The target is an antibiotic biosynthesis monooxygenase from Devosia sp.

Target sequence: MKYVIGWLRMKPGRRDDLLARIRPFAAASREEEGVIFFEVNPSDAEADVVTFVECYESEAVHQRHLATPEHDVLLADIALMGIGGRFHHIYPERTDTHDLAF

Starting nanobody, numbered sequentially along the chain: QVQLQESGGGLVQPGGSLRLSCAASGSDISEYLLGWYRQAPGKQREPVAISISDDLASYAEPVKGRFTISRDNAQNKVYLQMNSLKPEDTAVYYCWLIRRSNGAESWGQGTQVTVSS

The predicted pose of the binder on its target:
Amino acid sequence: MKYVIGWLRMKPGRRDDLLARIRPFAAASREEEGVIFFEVNPSDAEADVVTFVECYESEAVHQRHLATPEHDVLLADIALMGIGGRFHHIYPERTDTHDLAF
Amino acid sequence: QVQLQESGGGLVQPGGSLRLSCAASGSDISEYLLGWYRQAPGKQREPVAISISDDLASYAEPVKGRFTISRDNAQNKVYLQMNSLKPEDTAVYYCWLIRRSNGAESWGQGTQVTVSS
């Protein structure tokens, strides 16, 4: 199991443009075999920042996702509209899951 | 590790043309997205053109219709054909790669393009 958590900083005024590109990509990514979840949201704290939370069954699944033509197009959009980002690749030794039902 | 070397820069008059070349060594460029960035004096480095695949590319708005990026995977080279050059195109042009598998970037040392009367 692999988690990816990160953020992209966009050029001023370009966050909504990127979100419009990323949301269909995120929806398609959730349909890929072995993608457990893929979430993208605007940051509450920073107006030009988009946040990512991703989970894959394995490194091989993540690498297959990164190699898709759709990912290549998105990476080009990010390079044109963004100024930088940071992504953490997390390889958990243990995961405890707790469901809340209220 | 990929190493990049740009060539083809120089001095050209407005309306002229130049062709930049970038030679890659150390890895097969088919594993990468490829592009050109530029940096004018006193400005931040900005993207110019990105080759997504053999037949798909993206361009920054100021250069659309004037610049064409291409790649030759067999020779490990990427090119930038620059037509209808303007004084505002004056910059250092950098070849750029990003590996799809891990996001690792490689940058060339740059080649100067000067568009002046």
């Amino acid at each position: 199991m692999k988690y990816v958590i990160g953020w992209l900083r966009m050029k001023p005024g370009r966050r909504d443009d990127l979100l419009a590109r990323i949301r269909p990509f995120a929806a398609a990514s959730r349909e890929e075999e072995g993608v457990i979840f893929f979430e993208v949201n605007p940051s509450d704290a920073e107006a030009d920042v988009v946040t990512f939370v991703e989970c894959y069954e394995s490194e091989a699944v993540h690498q297959r996702h990164l190699a898709t033509p759709e990912h290549d197009v998105l990476l080009a959009d990010i390079a044109l509209m963004g100024i930088g980002g940071r992504f953490h690749h997390i390889y958990p030794e243990r995961t405890d899951t707790h469901d809340l039902a209220f | 590790q990929v190493q990049l070397q740009e060539s083809g820069g120089g001095l050209v008059q407005p309306g002229g043309s130049l062709r930049l070349s970038c030679a890659a060594s150390g890895s097969d460029i088919s594993e990468y997205l490829l592009g050109w960035y530029r940096q004018a004096p006193g400005k931040q480095r900005e993207p110019v053109a990105i080759s997504i695949s053999d037949d798909l590319a993206s361009y920054a708005e100021p250069v659309k219709g004037r610049f064409t990026i291409s790649r030759d995977n067999a020779q490990n080279k990427v090119y930038l054909q620059m037509n209808s050059l303007k004084p505002e195109d004056t910059a250092v042009y950098y070849c750029w790669l990003i590996r799809r598998s891990n996001g690792a970037e490689s940058w060339g040392q740059g080649t100067q393009v000067t568009v002046s009367s």

All structures here are computed models, and the binding outcomes drawn from them are predictions, not measurements.

## Mutant 1

Problem: How does D54->E/L56->R, in the binder's CDR2, compare with the starting design, our first reference?

Solution: The mutant is predicted to bind more tightly and becomes the reference. L56 only grazes the target's V73, whereas R56 rests against it. Position 54 makes no stable contact with either side chain. Arginine's longer reach may explain the gain, but the two mutations are not tested separately.

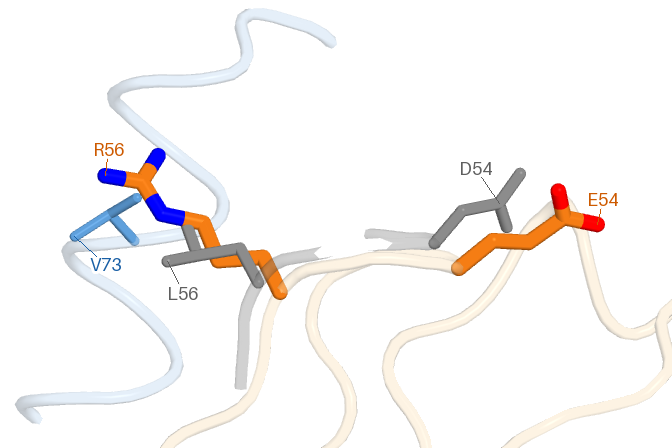
L56->R/D54->E near target V73, with old side chains in gray, new ones in orange and target residues in blue. Here and below, any dashes link polar atoms that lie close in one sampled model; the text goes by what most predictions agree on, which may be fewer bonds.

## Mutant 2

Problem: What follows from L33->I/S101->P, in CDR1 and CDR3?

Solution: Predicted binding is greatly reduced, with no reliable model of the complex. In the reference, L33 lies against target D72, L75 and A76, and S101 makes a backbone hydrogen bond to target Q63. Isoleucine branches closer to the backbone than leucine, and proline restricts the backbone and lacks an amide hydrogen. Either could disturb the fit.

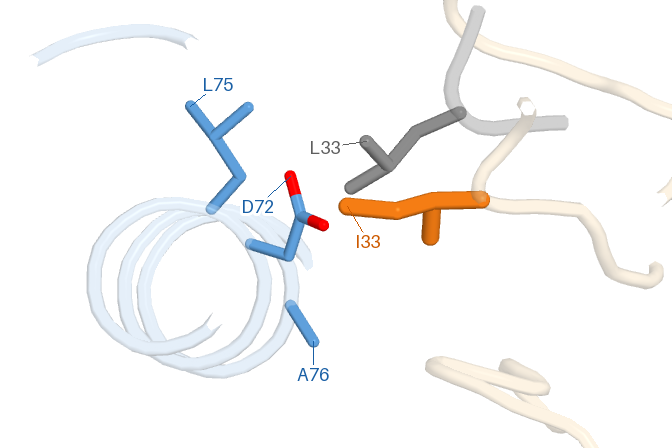
L33->I beside target D72, L75 and A76.

## Mutant 3

Problem: How does the CDR2 pair I52->L/Y59->H fare?

Solution: It is far inferior by the score, and its placement on the target is uncertain. The reference's I52 touches D72, V73 and A76 on a target helix, while Y59 just brushes target L80. Leucine's different branching may fit that helix poorly, though the histidine could also be responsible.

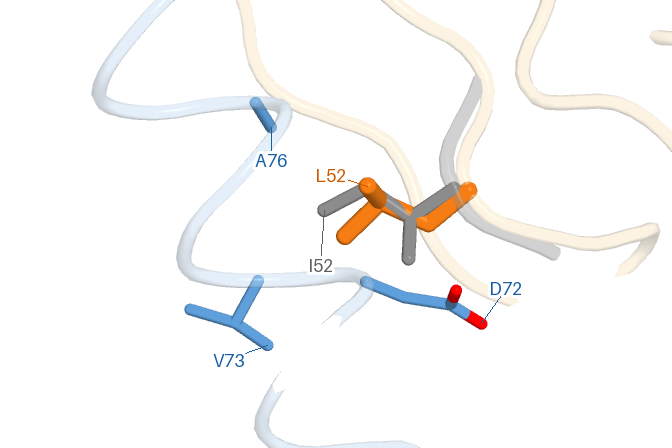
I52->L beside target D72, V73 and A76.

## Mutant 4

Problem: What does I52->A do on its own?

Solution: This mutation is expected to reduce affinity. A52 still touches target V73 but loses D72 and A76, and the binder's L33 also loses contact with D72. A new hydrogen bond from binder S58 to target D77 does not compensate. A methyl group seems too small to cover this part of the helix.

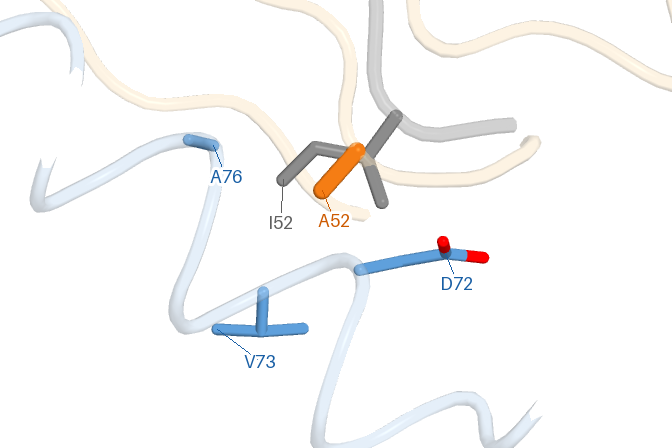
I52->A beside target D72, V73 and A76.

## Mutant 5

Problem: And what does I52->M do?

Solution: Predicted binding is improved, and M52 joins the reference. Methionine meets the same target residues as isoleucine, D72, V73 and A76, so new partners do not explain the gain. Its flexible, unbranched chain may settle against them more comfortably.

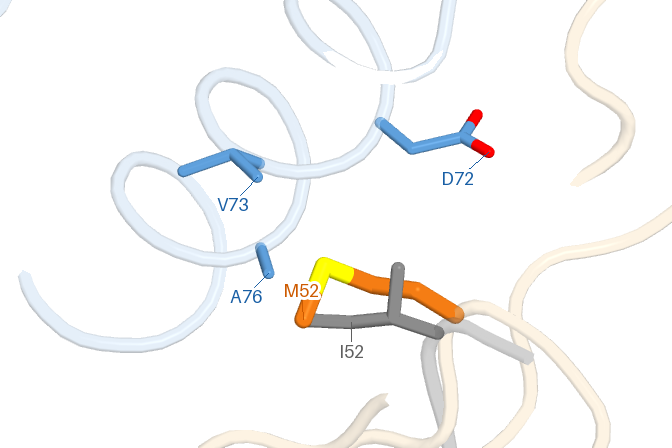
I52->M beside target D72, V73 and A76.

## Mutant 6

Problem: What is the effect of L33->I/S101->D?

Solution: The mutant is predicted to bind much more weakly, and no dependable pose emerges. The mutations alter both L33, which rests on target D72, L75 and A76, and S101, with its backbone bond to target Q63. Sharing L33->I with mutant 2 casts suspicion on isoleucine, but both mutants also replace S101.

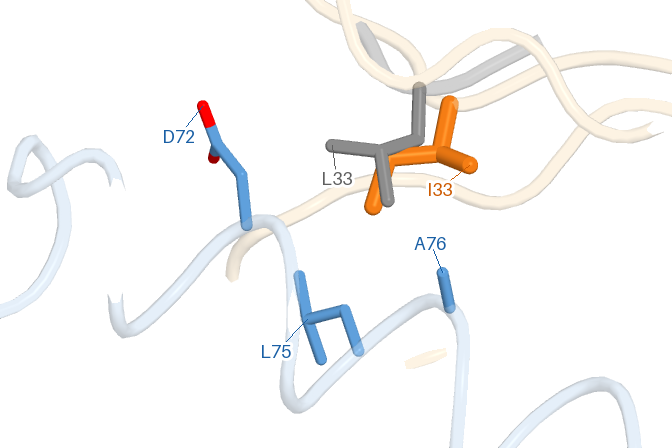
L33->I with target D72, L75 and A76.

## Mutant 7

Problem: How does R56->Y/I98->L, in CDR2 and CDR3, compare with the reference?

Solution: The pair is expected to hurt badly, and the complex cannot be modeled with confidence. In the current reference, R56 lies against target P69 and hydrogen-bonds to its backbone, while I98 contacts target L75. Tyrosine replaces a flexible cation with a rigid ring, and leucine reshapes a nonpolar contact. Their effects cannot be separated.

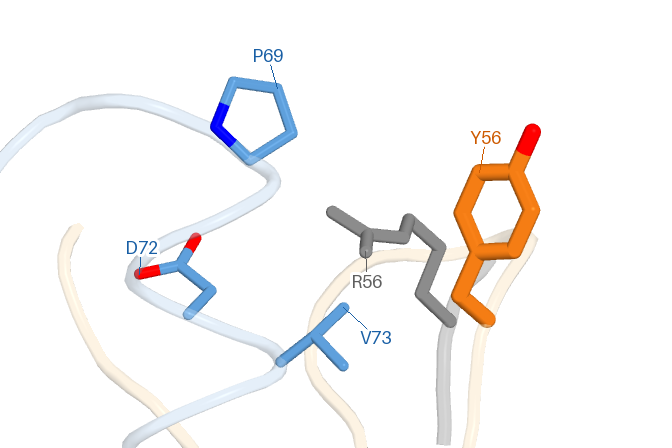
R56->Y near target P69, D72 and V73.

## Mutant 8

Problem: What happens with R100->G in CDR3?

Solution: Predicted binding is sharply reduced, leaving no trustworthy pose. R100 lies against the target's D72 and forms a salt bridge with it. Glycine offers neither interaction and may also loosen the loop. This single mutation suggests that R100 is an anchor.

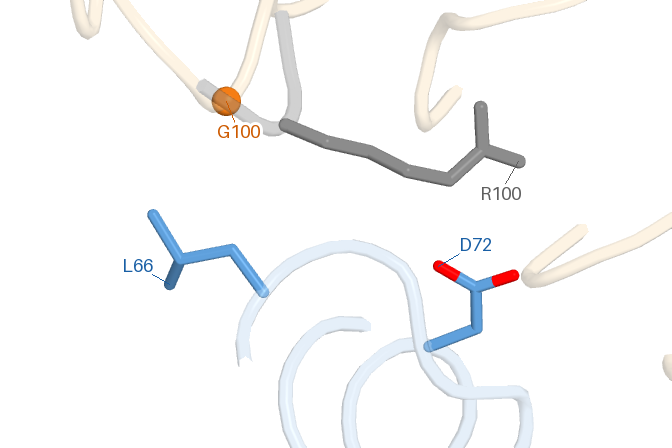
R100->G laid onto the reference's pose, with target L66 and D72.

## Mutant 9

Problem: Does Y59->F in CDR2 make a difference?

Solution: Predicted binding is essentially unchanged, so Y59 stays. Both rings make only glancing contact with target L80, and the tyrosine hydroxyl appears to add little.

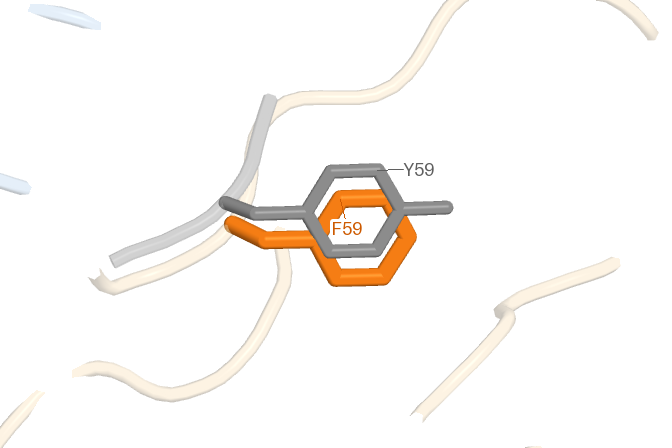
Y59->F, with no target residue close enough to be drawn.

## Mutant 10

Problem: What comes of R56->K/S58->R, both in CDR2?

Solution: The mutant is about level by the score, and the reference stands. K56 loses arginine's hold on target P69 and finds no lasting partner. Where S58 only skims target A76 and L80, R58 presses against both and forms a salt bridge with target D77. The gain at one position may offset the loss at the other.

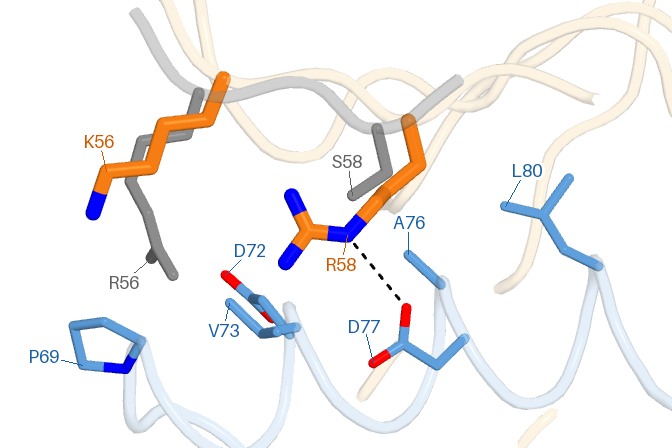
S58->R/R56->K with target P69, D72, V73, A76, D77 and L80.

## Mutant 11

Problem: How does R56->V alone fare?

Solution: It is expected to reduce affinity greatly, and the binder cannot be placed reliably. Valine is short and uncharged, and its side chain cannot reproduce R56's hydrogen bond to the backbone of target P69. With nothing else changed, this is the clearest evidence that the arginine matters.

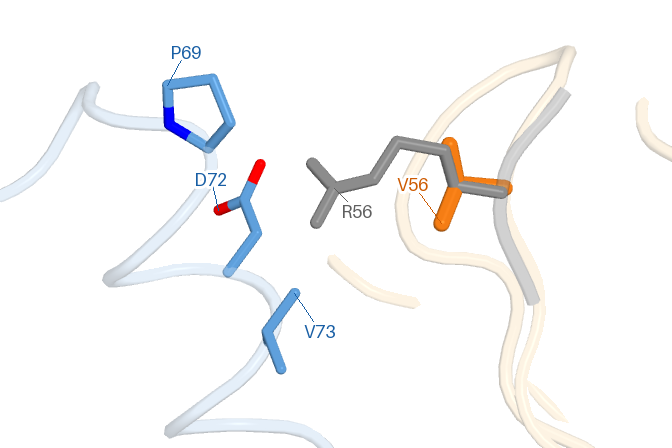
R56->V near target P69, D72 and V73.

## Mutant 12

Problem: What is the result of S58->A/E105->Q, in CDR2 and CDR3?

Solution: The mutant is superior by the score, and both mutations are kept. A58 brushes target A76 and L80 just as serine does, and position 105 has no persistent contact before or after. The contacts do not explain the gain. Shedding a hydroxyl near nonpolar residues might contribute, as might removing a negative charge opposite an acidic helix.

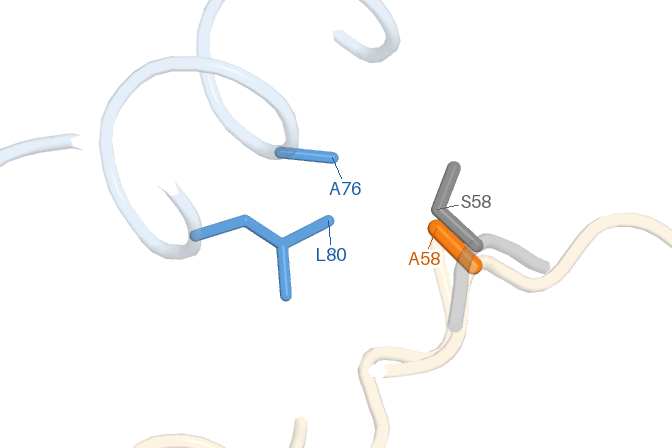
S58->A near target A76 and L80.

## Mutant 13

Problem: What does R56->S/R100->S do?

Solution: This mutant is predicted to bind far more weakly. In the current reference, both arginines form salt bridges with target D72, and R56 also bonds to the backbone of target P69. S56 has no stable contact, S100 makes only a hydrogen bond to D72, and binder I50 loses target A79. A small neutral donor seems a poor substitute for two long cations.

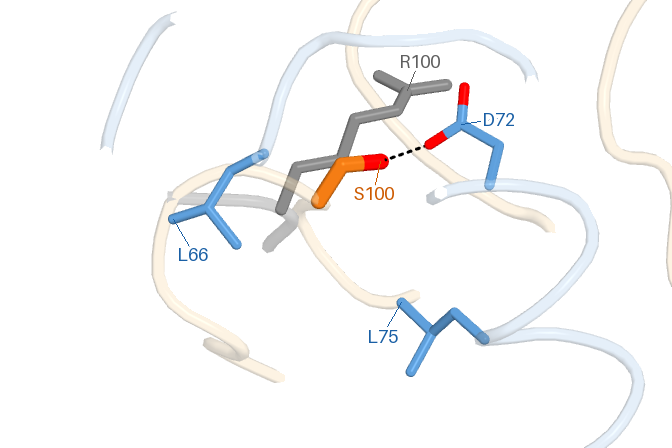
R100->S with target L66, D72 and L75.

## Mutant 14

Problem: How does M52->I/S53->N in CDR2 compare?

Solution: The pair is expected to hurt. I52 retains target D72 and A76 but loses methionine's contact with V73. Neither S53 nor N53 steadily touches the target. The result agrees with mutant 5's preference for methionine, although asparagine may play a part.

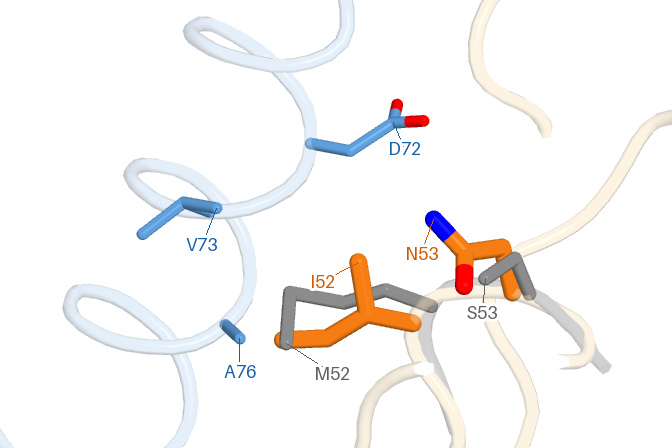
M52->I/S53->N near target D72, V73 and A76.

## Mutant 15

Problem: What follows from R56->L/S101->D?

Solution: Predicted binding is reduced by a wide margin. L56 gives up the bond to target P69 and the salt bridge with D72, and merely grazes V73. D101 loses the backbone bond to target Q63 and only skims Q63, L66 and H89. Both positions trade polar bonds for faint contact, so either may account for the drop.

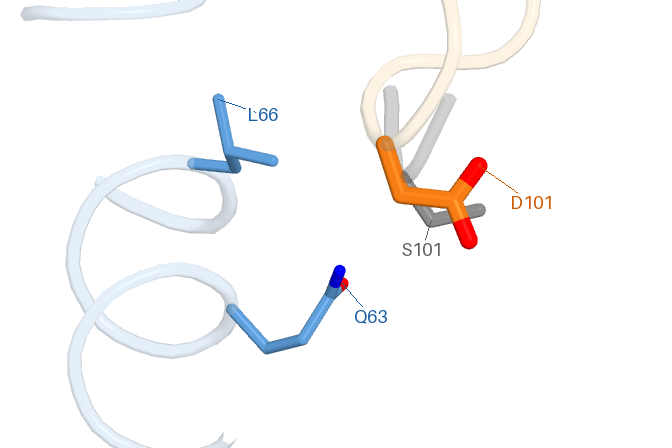
S101->D near target Q63 and L66.

## Mutant 16

Problem: What is the effect of I50->M in CDR2?

Solution: The mutant is inferior by the score. I50 covers target A76, A79 and L80, whereas M50 reaches only the two alanines. Binder L33 also loses target D72. Isoleucine's compact, branched shape seems to suit this patch, so the preference for methionine at 52 does not transfer.

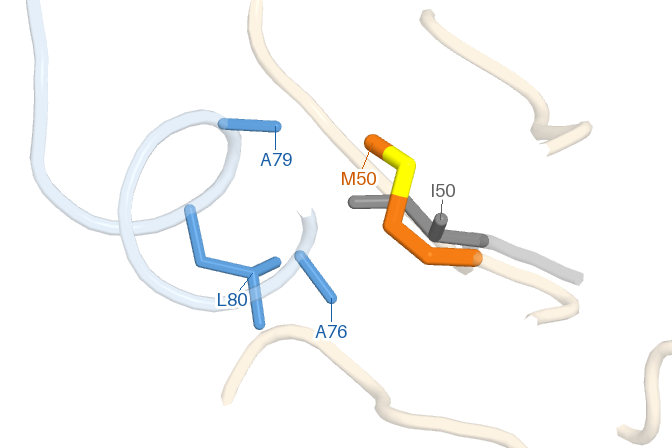
I50->M beside target A76, A79 and L80.

## Mutant 17

Problem: How does I29->V/L34->A in CDR1 fare?

Solution: It is expected to enhance affinity and becomes the reference. Neither position has a stable target contact before or after, so the contacts offer no explanation. Smaller side chains might subtly reposition CDR1 and its L33, but that is conjecture.

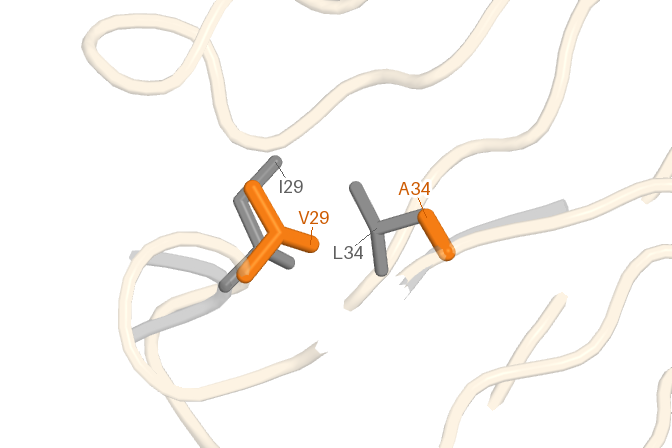
I29->V/L34->A, with no target residue close enough to be drawn.

## The resulting design

Mutant 17 is the best design overall, carrying I29->V/L34->A/I52->M/D54->E/L56->R/S58->A/E105->Q. It is far superior to the start by the score, and its interface is modeled with confidence.

Final sequence: QVQLQESGGGLVQPGGSLRLSCAASGSDVSEYLAGWYRQAPGKQREPVAISMSEDRAAYAEPVKGRFTISRDNAQNKVYLQMNSLKPEDTAVYYCWLIRRSNGAQSWGQGTQVTVSS

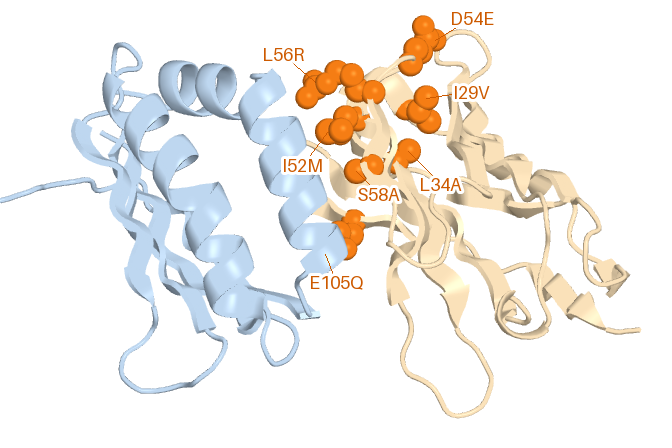
The final complex, with the target in pale blue, the binder in pale orange and side chains that differ from the start as orange spheres.

## What this target wants

The predictions favor nonpolar cover for the target's helical surface from D72 to L80. At binder position 52, flexible methionine does best against D72, V73 and A76. At 50, branched isoleucine spans A76, A79 and L80. Binder L33 rests on target D72, L75 and A76, and binder I98 on L75. Both are worth keeping, though neither is mutated alone. Binder P47 and W96, both untested, add contact with target A79, and binder Y37 hydrogen-bonds to its backbone.

The predictions also favor long, positively charged side chains near target P69 and D72. Binder R100 forms a salt bridge with D72, and R56 bonds to the P69 backbone, pairing with D72 in some models. Lysine at 56 holds level in its one test, alongside R58. Binder S101 supplies a backbone bond to target Q63. Positions 58 and 59 appear more tolerant.

The changes to avoid are neutral replacements for either arginine, alanine at 52 and methionine at 50. Isoleucine at 33, leucine at 52 or 98, histidine at 59, and proline or aspartate at 101 also warrant caution, although their poor predictions all come from paired mutations.